# Nanobody design against a Maricaulis STAS/SEC14 domain protein

The target was a STAS/SEC14 domain-containing protein from Maricaulis, or possibly one domain of it. The site spanned two helices, a strand and the C-terminal tail. All structures and binding outcomes described here were computed, not measured.

Target sequence: MPVILEAGSPASLLLVRFSGTLAPDGAAEDLARISEESAGYSALLADWREAEIALSTIEFMSLTDDWFRMPAARLKAAHIFHAERHKDQAMLFQTKGFLVGGQFRVFSEYGEARSWLDAWTGPRA

Starting nanobody (VHH): DVQLVESGGGLVQPGGSLRLSCAYSGSIDRVAAVDWYRQAPGKERELVAGIEAGGDDYADSTNYADSVKGRFTISRDSAKNTVYLQMNSLKPEDTAVYYCNAIVLQNLPVYNYWGQGTQVTVSS

The two are predicted to dock like this:
């Protein structure tokens, strides 16, 4: 799956953009790469809106559990899911993250996500 | 089965004050976080202030958008199931519909709940 990783503004922000298909065969490797690259960043903005999530409910829950065990999940994070296409995945992701006490929020709009993230990670960067 | 109701909006002159309330009710075990957002005409909804509940031994954590720091204060009264936004030194730029958003722990799955919004108008 194409995953684009960039330093944001401020440079301590990691931007993650998912495009294309997230499939069972490659999903865990994509997340592991994101977690490796997240070393040296203090916050994460993940945009899932253009992704096709080709995972069953059970597969997505397992992937989400794996994510929340990775070091990257300790960053203050905003995750943006498509409001209609990803409604179930956004709910499952939020539920799993809150059960383990993650520092994150789930959104469907960029502006809400970015304004939240900036307020919680703002001048410290 | 969870409801959020905003109140306290209205018309006020520049320099004035308002206190918004977000009252939550329903089958609630605990509220993990409450955020206030606002949306002015033609703009995207933006965060104003947020409060995350602390544990038994920890104070709540609060944060503010730069545009409201020093003027707005968010606080929580758990006994009344209410979060407040005290807005002082109001400016015309603060004119917007204000929404509360709450993350509520009850049963799975965990949901965000939104209120219907309350209008704040700052005008002479």
């Amino acid at each position: 799956m194409p995953v684009i990783l960039e330093a944001g503004s401020p440079a301590s922000l990691l931007l993650v953009r998912f495009s294309g298909t997230l499939a069972p065969d490659g999903a865990a490797e994509d997340l592991a790469r994101i977690s490796e690259e997240s070393a040296g960043y203090s916050a994460l903005l993940a945009d899932w809106r253009e992704a096709e999530i080709a995972l069953s409910t059970i597969e997505f829950m397992s992937l989400t559990d794996d994510w929340f065990r990775m070091p990257a999940a300790r960053l203050k994070a905003a995750h943006i899911f498509h409001a209609e296409r990803h409604k179930d995945q956004a709910m499952l992701f939020q539920t799993k993250g809150f059960l383990v006490g993650g520092q994150f929020r789930v959104f469907s709009e960029y502006g809400e996500a970015r304004s939240w993230l900036d307020a919680w990670t703002g001048p410290r960067a | 089965d969870v409801q959020l109701v905003e109140s306290g909006g209205g018309l006020v002159q520049p320099g004035g004050s308002l206190r918004l309330s977000c009252a939550y009710s329903g089958s609630i075990d605990r509220v993990a976080a409450v955020d206030w957002y606002r949306q002015a005409p033609g703009k995207e909804r933006e965060l104003v202030a947020g409060i995350e509940a602390g544990g038994d031994d920890y104070a709540d954590s609060t944060n503010y958008a730069d545009s409201v720091k020093g003027r707005f204060t968010i606080s929580r009264d758990s006994a009344k199931n209410t979060v407040y936004l005290q807005m002082n030194s109001l400016k015309p730029e603060d004119t917007a519909v204000y929404y509360c958003n709450a993350i509520v722990l009850q049963n799975l799955p965990v949901y965000n709940y939104w209120g219907q919004g309350t209008q704040v108008t700052v005008s002479s």

Numbering is sequential along each chain and follows no antibody scheme. In the starting model, the binder's CDR3 lay against the target helix bearing M91, Q94, T95 and F98. Acidic binder residues faced target R105 on the strand, while the framework met target E112, S115, W116 and W120. Each mutant was made from, and compared with, the best design up to that point, called the baseline.

Mutant 1. The change was D to T at position 35, where the binder's framework aspartate formed a salt bridge with target R105. The predicted call was little difference in binding. The nanobody adopted another pose, however, with T35 grazing target T95, so the tie did not show that the bridge was dispensable in the original pose. The baseline kept D35.

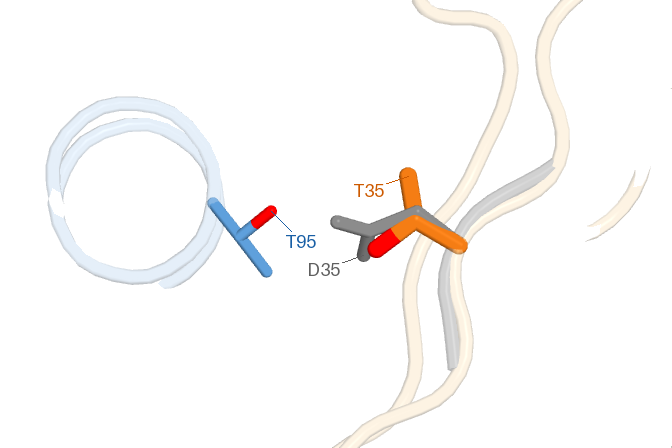
D to T at position 35 near target T95, with the old binder laid onto the new pose, the old side chain gray, the new one orange and target residues blue. Dashes in these pictures mark polar contacts in a single prediction; a bond that most other predictions lack is treated as absent in the text.

Mutant 2. This paired A to L at position 33 in CDR1 with L to M at position 108 in CDR3. A33 had only brushed target R105, and L108 had rested on target T95. Under these changes, predicted binding was far worse. No reliable pose emerged, and neither change could be blamed individually. Both were dropped.

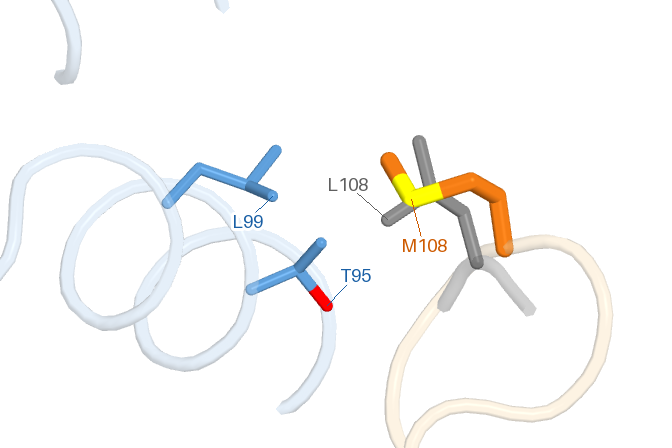
L to M at position 108, with target T95 and L99.

Mutant 3. The change was A to D at position 32, a CDR1 residue that sat against target F98. Per the model, it probably lowered affinity. The complex could not be placed with confidence, but a charged carboxylate was plausibly a poor neighbor for a nonpolar aromatic ring. The baseline kept A32.

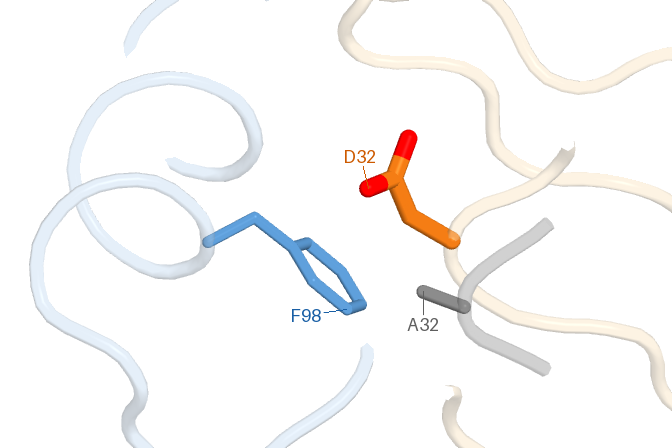
A to D at position 32, with target F98.

Mutant 4. The change was P to Q at position 109, where the CDR3 proline lay against target M91. The prediction was roughly unchanged binding. Q109 still met M91, and binder R30 gained contact with target F98. The proline ring seemed unnecessary for this contact, but glutamine offered no net benefit and was not adopted.

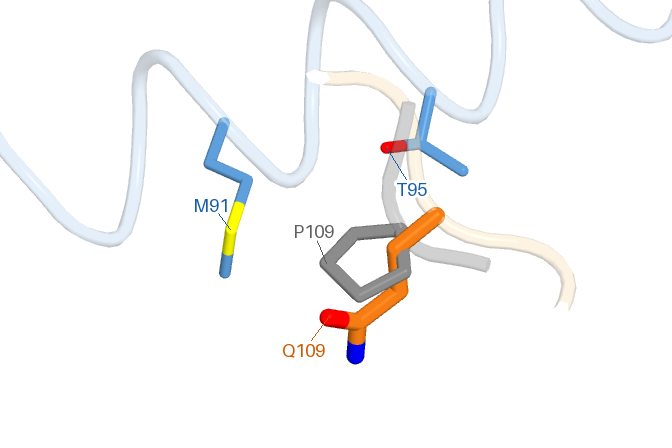
P to Q at position 109, with target M91 and T95.

Mutant 5. The change was A in place of D at position 35, the salt-bridge partner of target R105. With alanine there, modelled binding was much worse, and no dependable pose was found. The likely reason was that a methyl group could not replace the charge pairing, and unlike the threonine mutant, this one found no comparable alternative pose. D35 stayed.

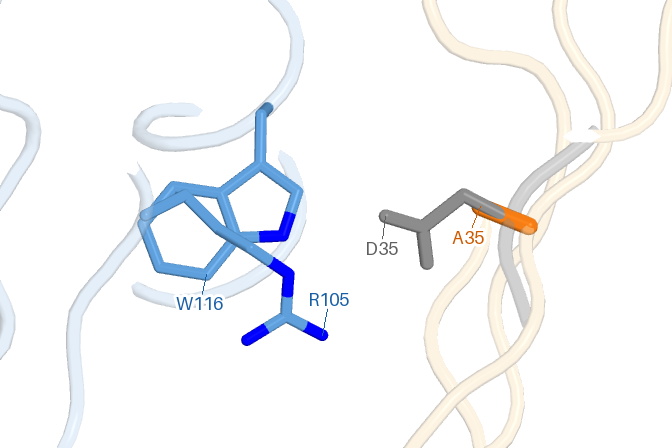
D to A at position 35, with the mutant laid onto the earlier design's pose beside target R105 and W116.

Mutant 6. The change was V to T at position 110 in CDR3. The valine contacted target Q94, T95 and F98, with backbone hydrogen bonds to the first two. According to the model, threonine probably raised affinity. T110 gave up the F98 contact and the backbone bond to Q94, but its side chain hydrogen-bonded to both Q94 and T95. A hydroxyl on a valine-sized residue apparently suited this polar patch. Elsewhere, binder N63 gained hydrogen bonds to target K76 and T121, binder Y64 met target W120, and binder I103 lost contact with target R105. This became the baseline.

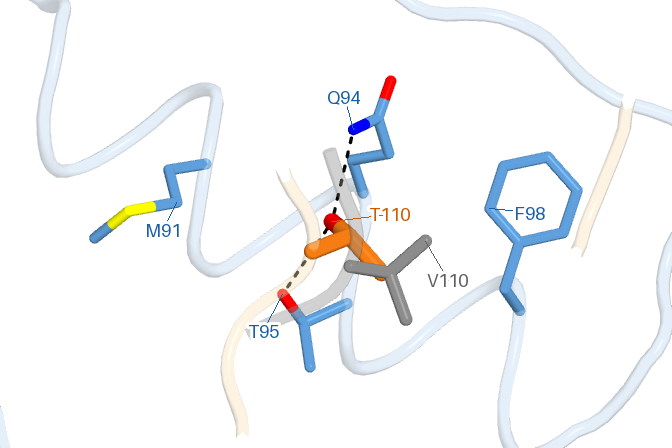
V to T at position 110, with target M91, Q94, T95 and F98.

Mutant 7. The change was P to L at position 109, where proline now touched target M91 and T95. The predicted call was stronger binding. L109 lay against M91 alone, so the gain involved no new partner. Leucine may have fitted the nonpolar methionine better than proline or glutamine did, although glutamine had been tried on an earlier baseline. L109 was carried forward.

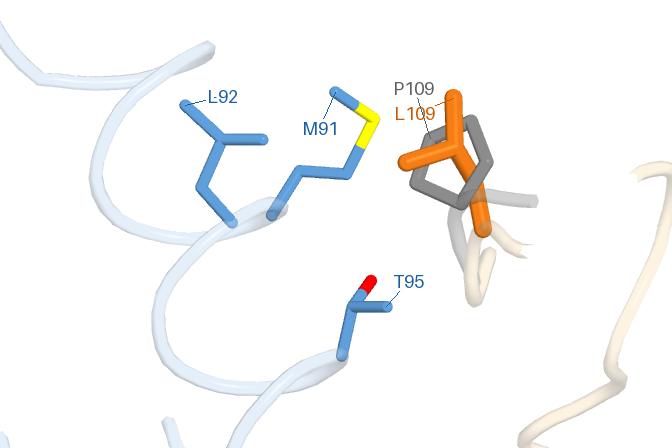
P to L at position 109, with target M91, L92 and T95.

Mutant 8. The change was E to D at position 52, where the CDR2 glutamate leaned on target R105 and formed a salt bridge with it. Under this change, computed binding was better. D52 retained the bridge without the packing. The contacts alone did not explain the gain, though a shorter acid may have lost less freedom on pairing with the arginine. D52 joined the baseline.

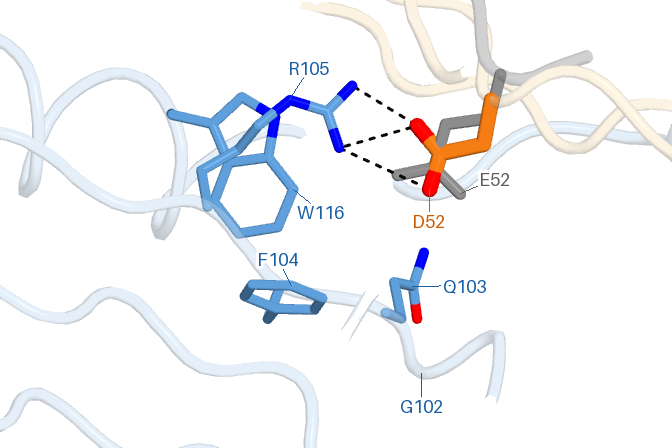
E to D at position 52, with target Q103, F104, R105 and W116.

Mutant 9. The change was D to N at position 35, which was still bridged to target R105. Per the model, affinity probably fell sharply, and the pose was uncertain. Asparagine has nearly the shape of aspartate but is neutral, which suggested that the baseline pose depended on the negative charge itself. The change was discarded.

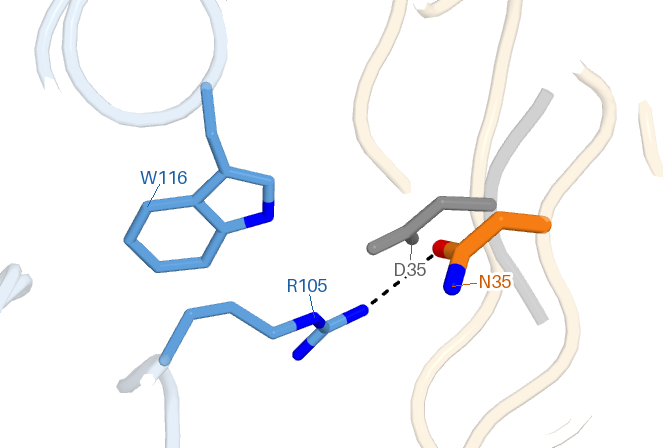
D to N at position 35, with target R105 and W116.

Mutant 10. This combined D to F at position 35 with L to R at position 108. D35 had paired with target R105, while L108 had skimmed target T95. The prediction was greatly reduced binding. In a different pose, F35 lay on target T95, F98 and L99, and the backbone of R108 hydrogen-bonded to target T57. Losing the salt bridge was a plausible cause, but the two changes were not separated. Neither was kept.

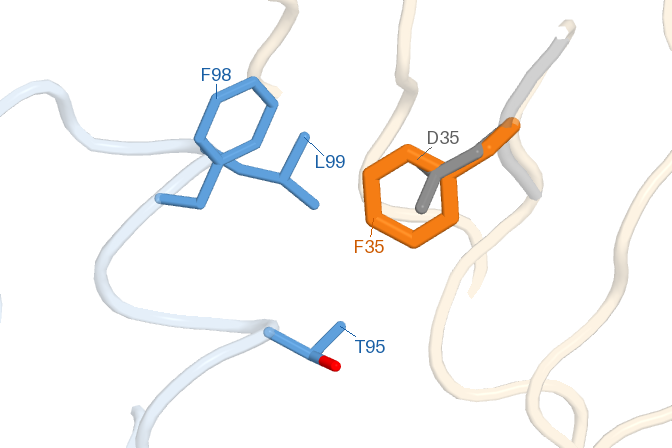
D to F at position 35, with the old binder laid onto the new pose beside target T95, F98 and L99.

Mutant 11. The change was N to L at position 112, where the CDR3 asparagine hydrogen-bonded to target Q94. With leucine, predicted binding was far worse. L112 made only glancing contact with target Q94 and V106. Farther away, binder T62, N63 and Y64 lost hydrogen bonds to target G122, T121 and W120, respectively. The bond to Q94, which a leucine side chain cannot make, may have helped align the whole nanobody. N112 stayed.

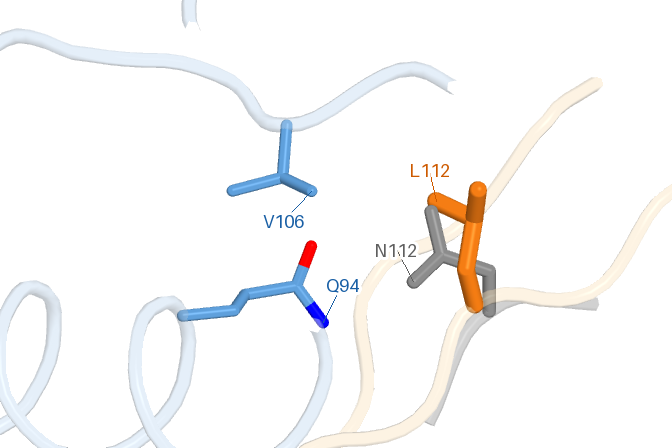
N to L at position 112, with target Q94 and V106.

Mutant 12. The change was A to L at position 33, this time alone, with the alanine now resting on target F98. The model indicated a probable large loss of affinity. L33 met target R105 instead. Binder R30 reached F98, but binder I103 lost it, and the backbone bond between binder T62 and target G122 disappeared. Leucine was likely too bulky here, which may also have affected mutant 2. The baseline kept A33.

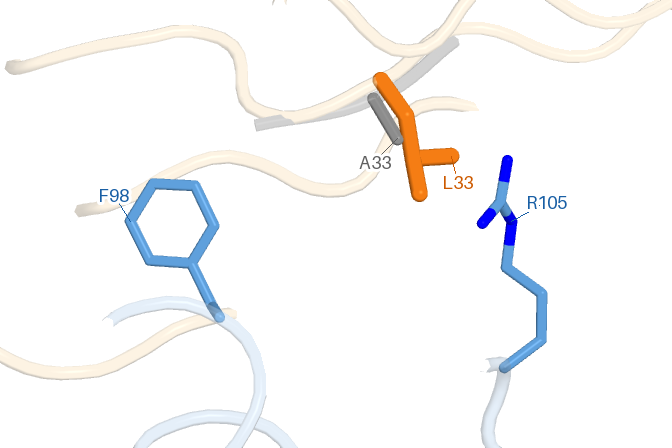
A to L at position 33, with target F98 and R105.

Mutant 13. This paired R to K at position 30 with A to F at position 32, both in CDR1. R30 had lightly touched target F98 and L99, and A32 had sat against F98. The predicted call was enhanced binding. K30 had no consistent target contact, while F32 lay against F98. Contact between aromatic rings was a reasonable explanation, consistent with the poor showing of aspartate there, but neither change was isolated. Both entered the baseline.

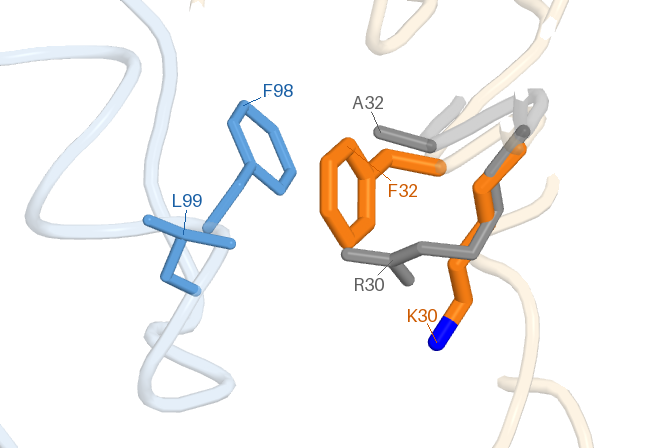
A to F at position 32 and R to K at position 30, with target F98 and L99.

Mutant 14. The change was L to V at position 108, which made only marginal contact with target T95. Under it, modelled binding was essentially unaffected. V108 was just as marginal, although binder T62 gained a hydrogen bond to the backbone of target P123. Either side chain probably contributed little at this edge of the interface. L108 was retained.

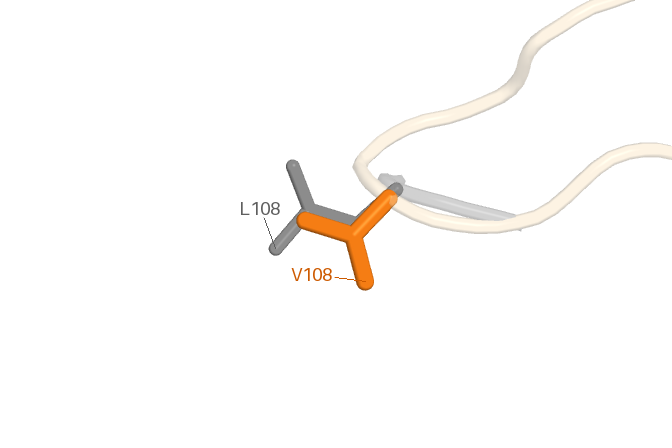
L to V at position 108, with no target residue near enough to draw.

Mutant 15. This combined Y to E at position 58 in CDR2 with T to M at position 110. Y58 had grazed target R124, and T110 had hydrogen-bonded to target Q94 and T95. Per the model, affinity probably dropped steeply. E58 found no stable partner. M110 resembled the earlier valine, touching Q94, T95 and F98 but hydrogen-bonding only through its backbone. Binder T62 and N63 also lost their bonds to target G122, K76 and T121. Removal of the threonine hydroxyl was a likely contributor, though an effect of E58 could not be excluded. Both changes were dropped.

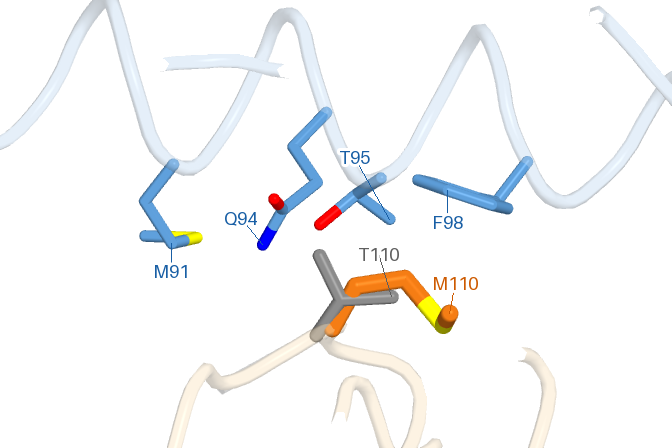
T to M at position 110, with target M91, Q94, T95 and F98.

Mutant 16. The change was Y to H at position 111, where the CDR3 tyrosine rested on target M91. The prediction was about the same binding. The smaller H111 only brushed target M91 and Q94, suggesting that close packing from this position mattered little, perhaps because binder L109 also covered M91. Y111 stayed.

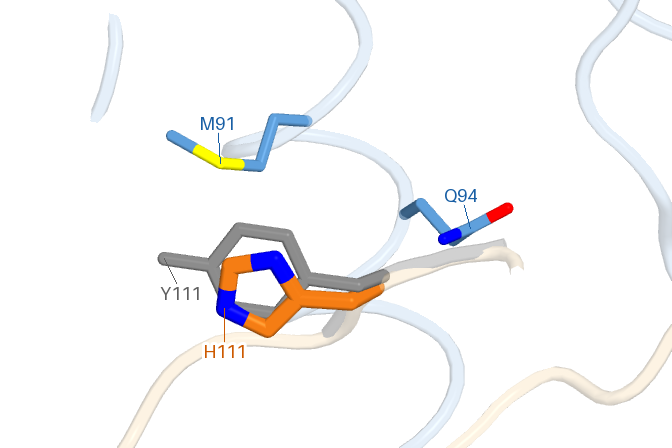
Y to H at position 111, with target M91 and Q94.

Mutant 17. The change was I to T at position 103, a CDR3 residue nestled against target Q94, F98 and R105. With threonine, computed binding was worse. T103 still met Q94 and F98 but no longer reached R105. This spot seemed to need nonpolar bulk to span the ring and the arginine side chain, and the new hydroxyl made no compensating bond to the target. I103 was retained.

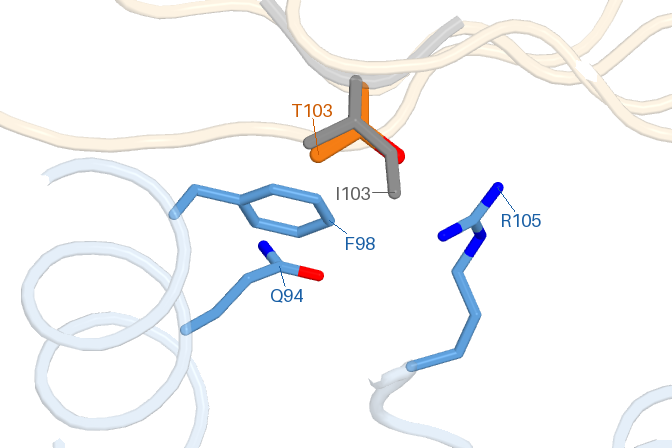
I to T at position 103, with target Q94, F98 and R105.

Mutant 18. The change was Y to R at position 58, where tyrosine lightly touched target R124. According to the model, affinity probably changed little. R58 only skimmed target G101, so neither residue appeared engaged enough to matter. The baseline kept Y58.

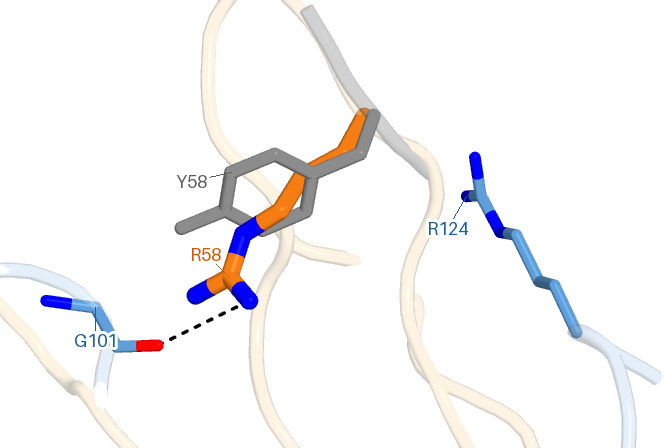
Y to R at position 58, with target G101 and R124.

The best design overall was mutant 13, which had a confidently modelled interface and was predicted to bind far better than the start. It carried R to K at position 30, A to F at position 32, E to D at position 52, P to L at position 109 and V to T at position 110.

Final sequence: DVQLVESGGGLVQPGGSLRLSCAYSGSIDKVFAVDWYRQAPGKERELVAGIDAGGDDYADSTNYADSVKGRFTISRDSAKNTVYLQMNSLKPEDTAVYYCNAIVLQNLLTYNYWGQGTQVTVSS

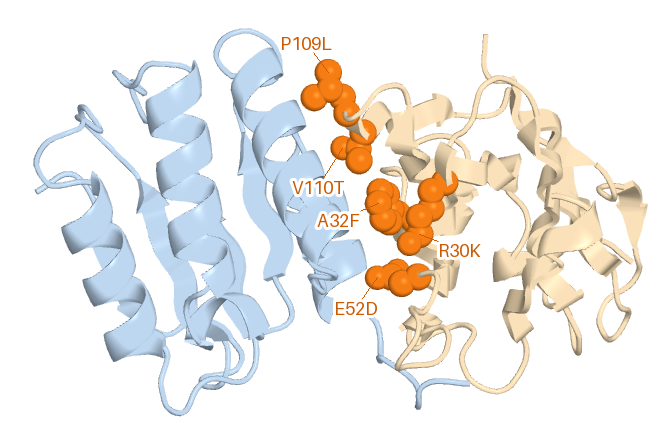
The final complex, with the target pale blue, the binder pale orange and side chains that differ from the start as orange spheres.

Taken together, the predictions favored a binder that met target R105 with aspartates at positions 35 and 52, and met the polar patch at target Q94 and T95 with hydrogen bonds from T110 and N112. Around target F98 they favored nonpolar side chains of the appropriate size: a small A33, a larger I103 and an aromatic F32, the last tested only alongside K30. Leucine at binder position 109 suited target M91. In the final model, binder R45 and L47 also held the target's E112 to W116 helix, and binder D60 and T62 to Y64 hydrogen-bonded along the target's tail, though none of these was varied.

Binder positions 58, 108 and 111 tolerated the single changes tried, without gain. The predictions argued against removing the charge at 35, which always altered the pose or left it uncertain. They also disfavored an acid at 32, added bulk at 33, a smaller polar residue at 103, and nonpolar side chains at 110 or 112.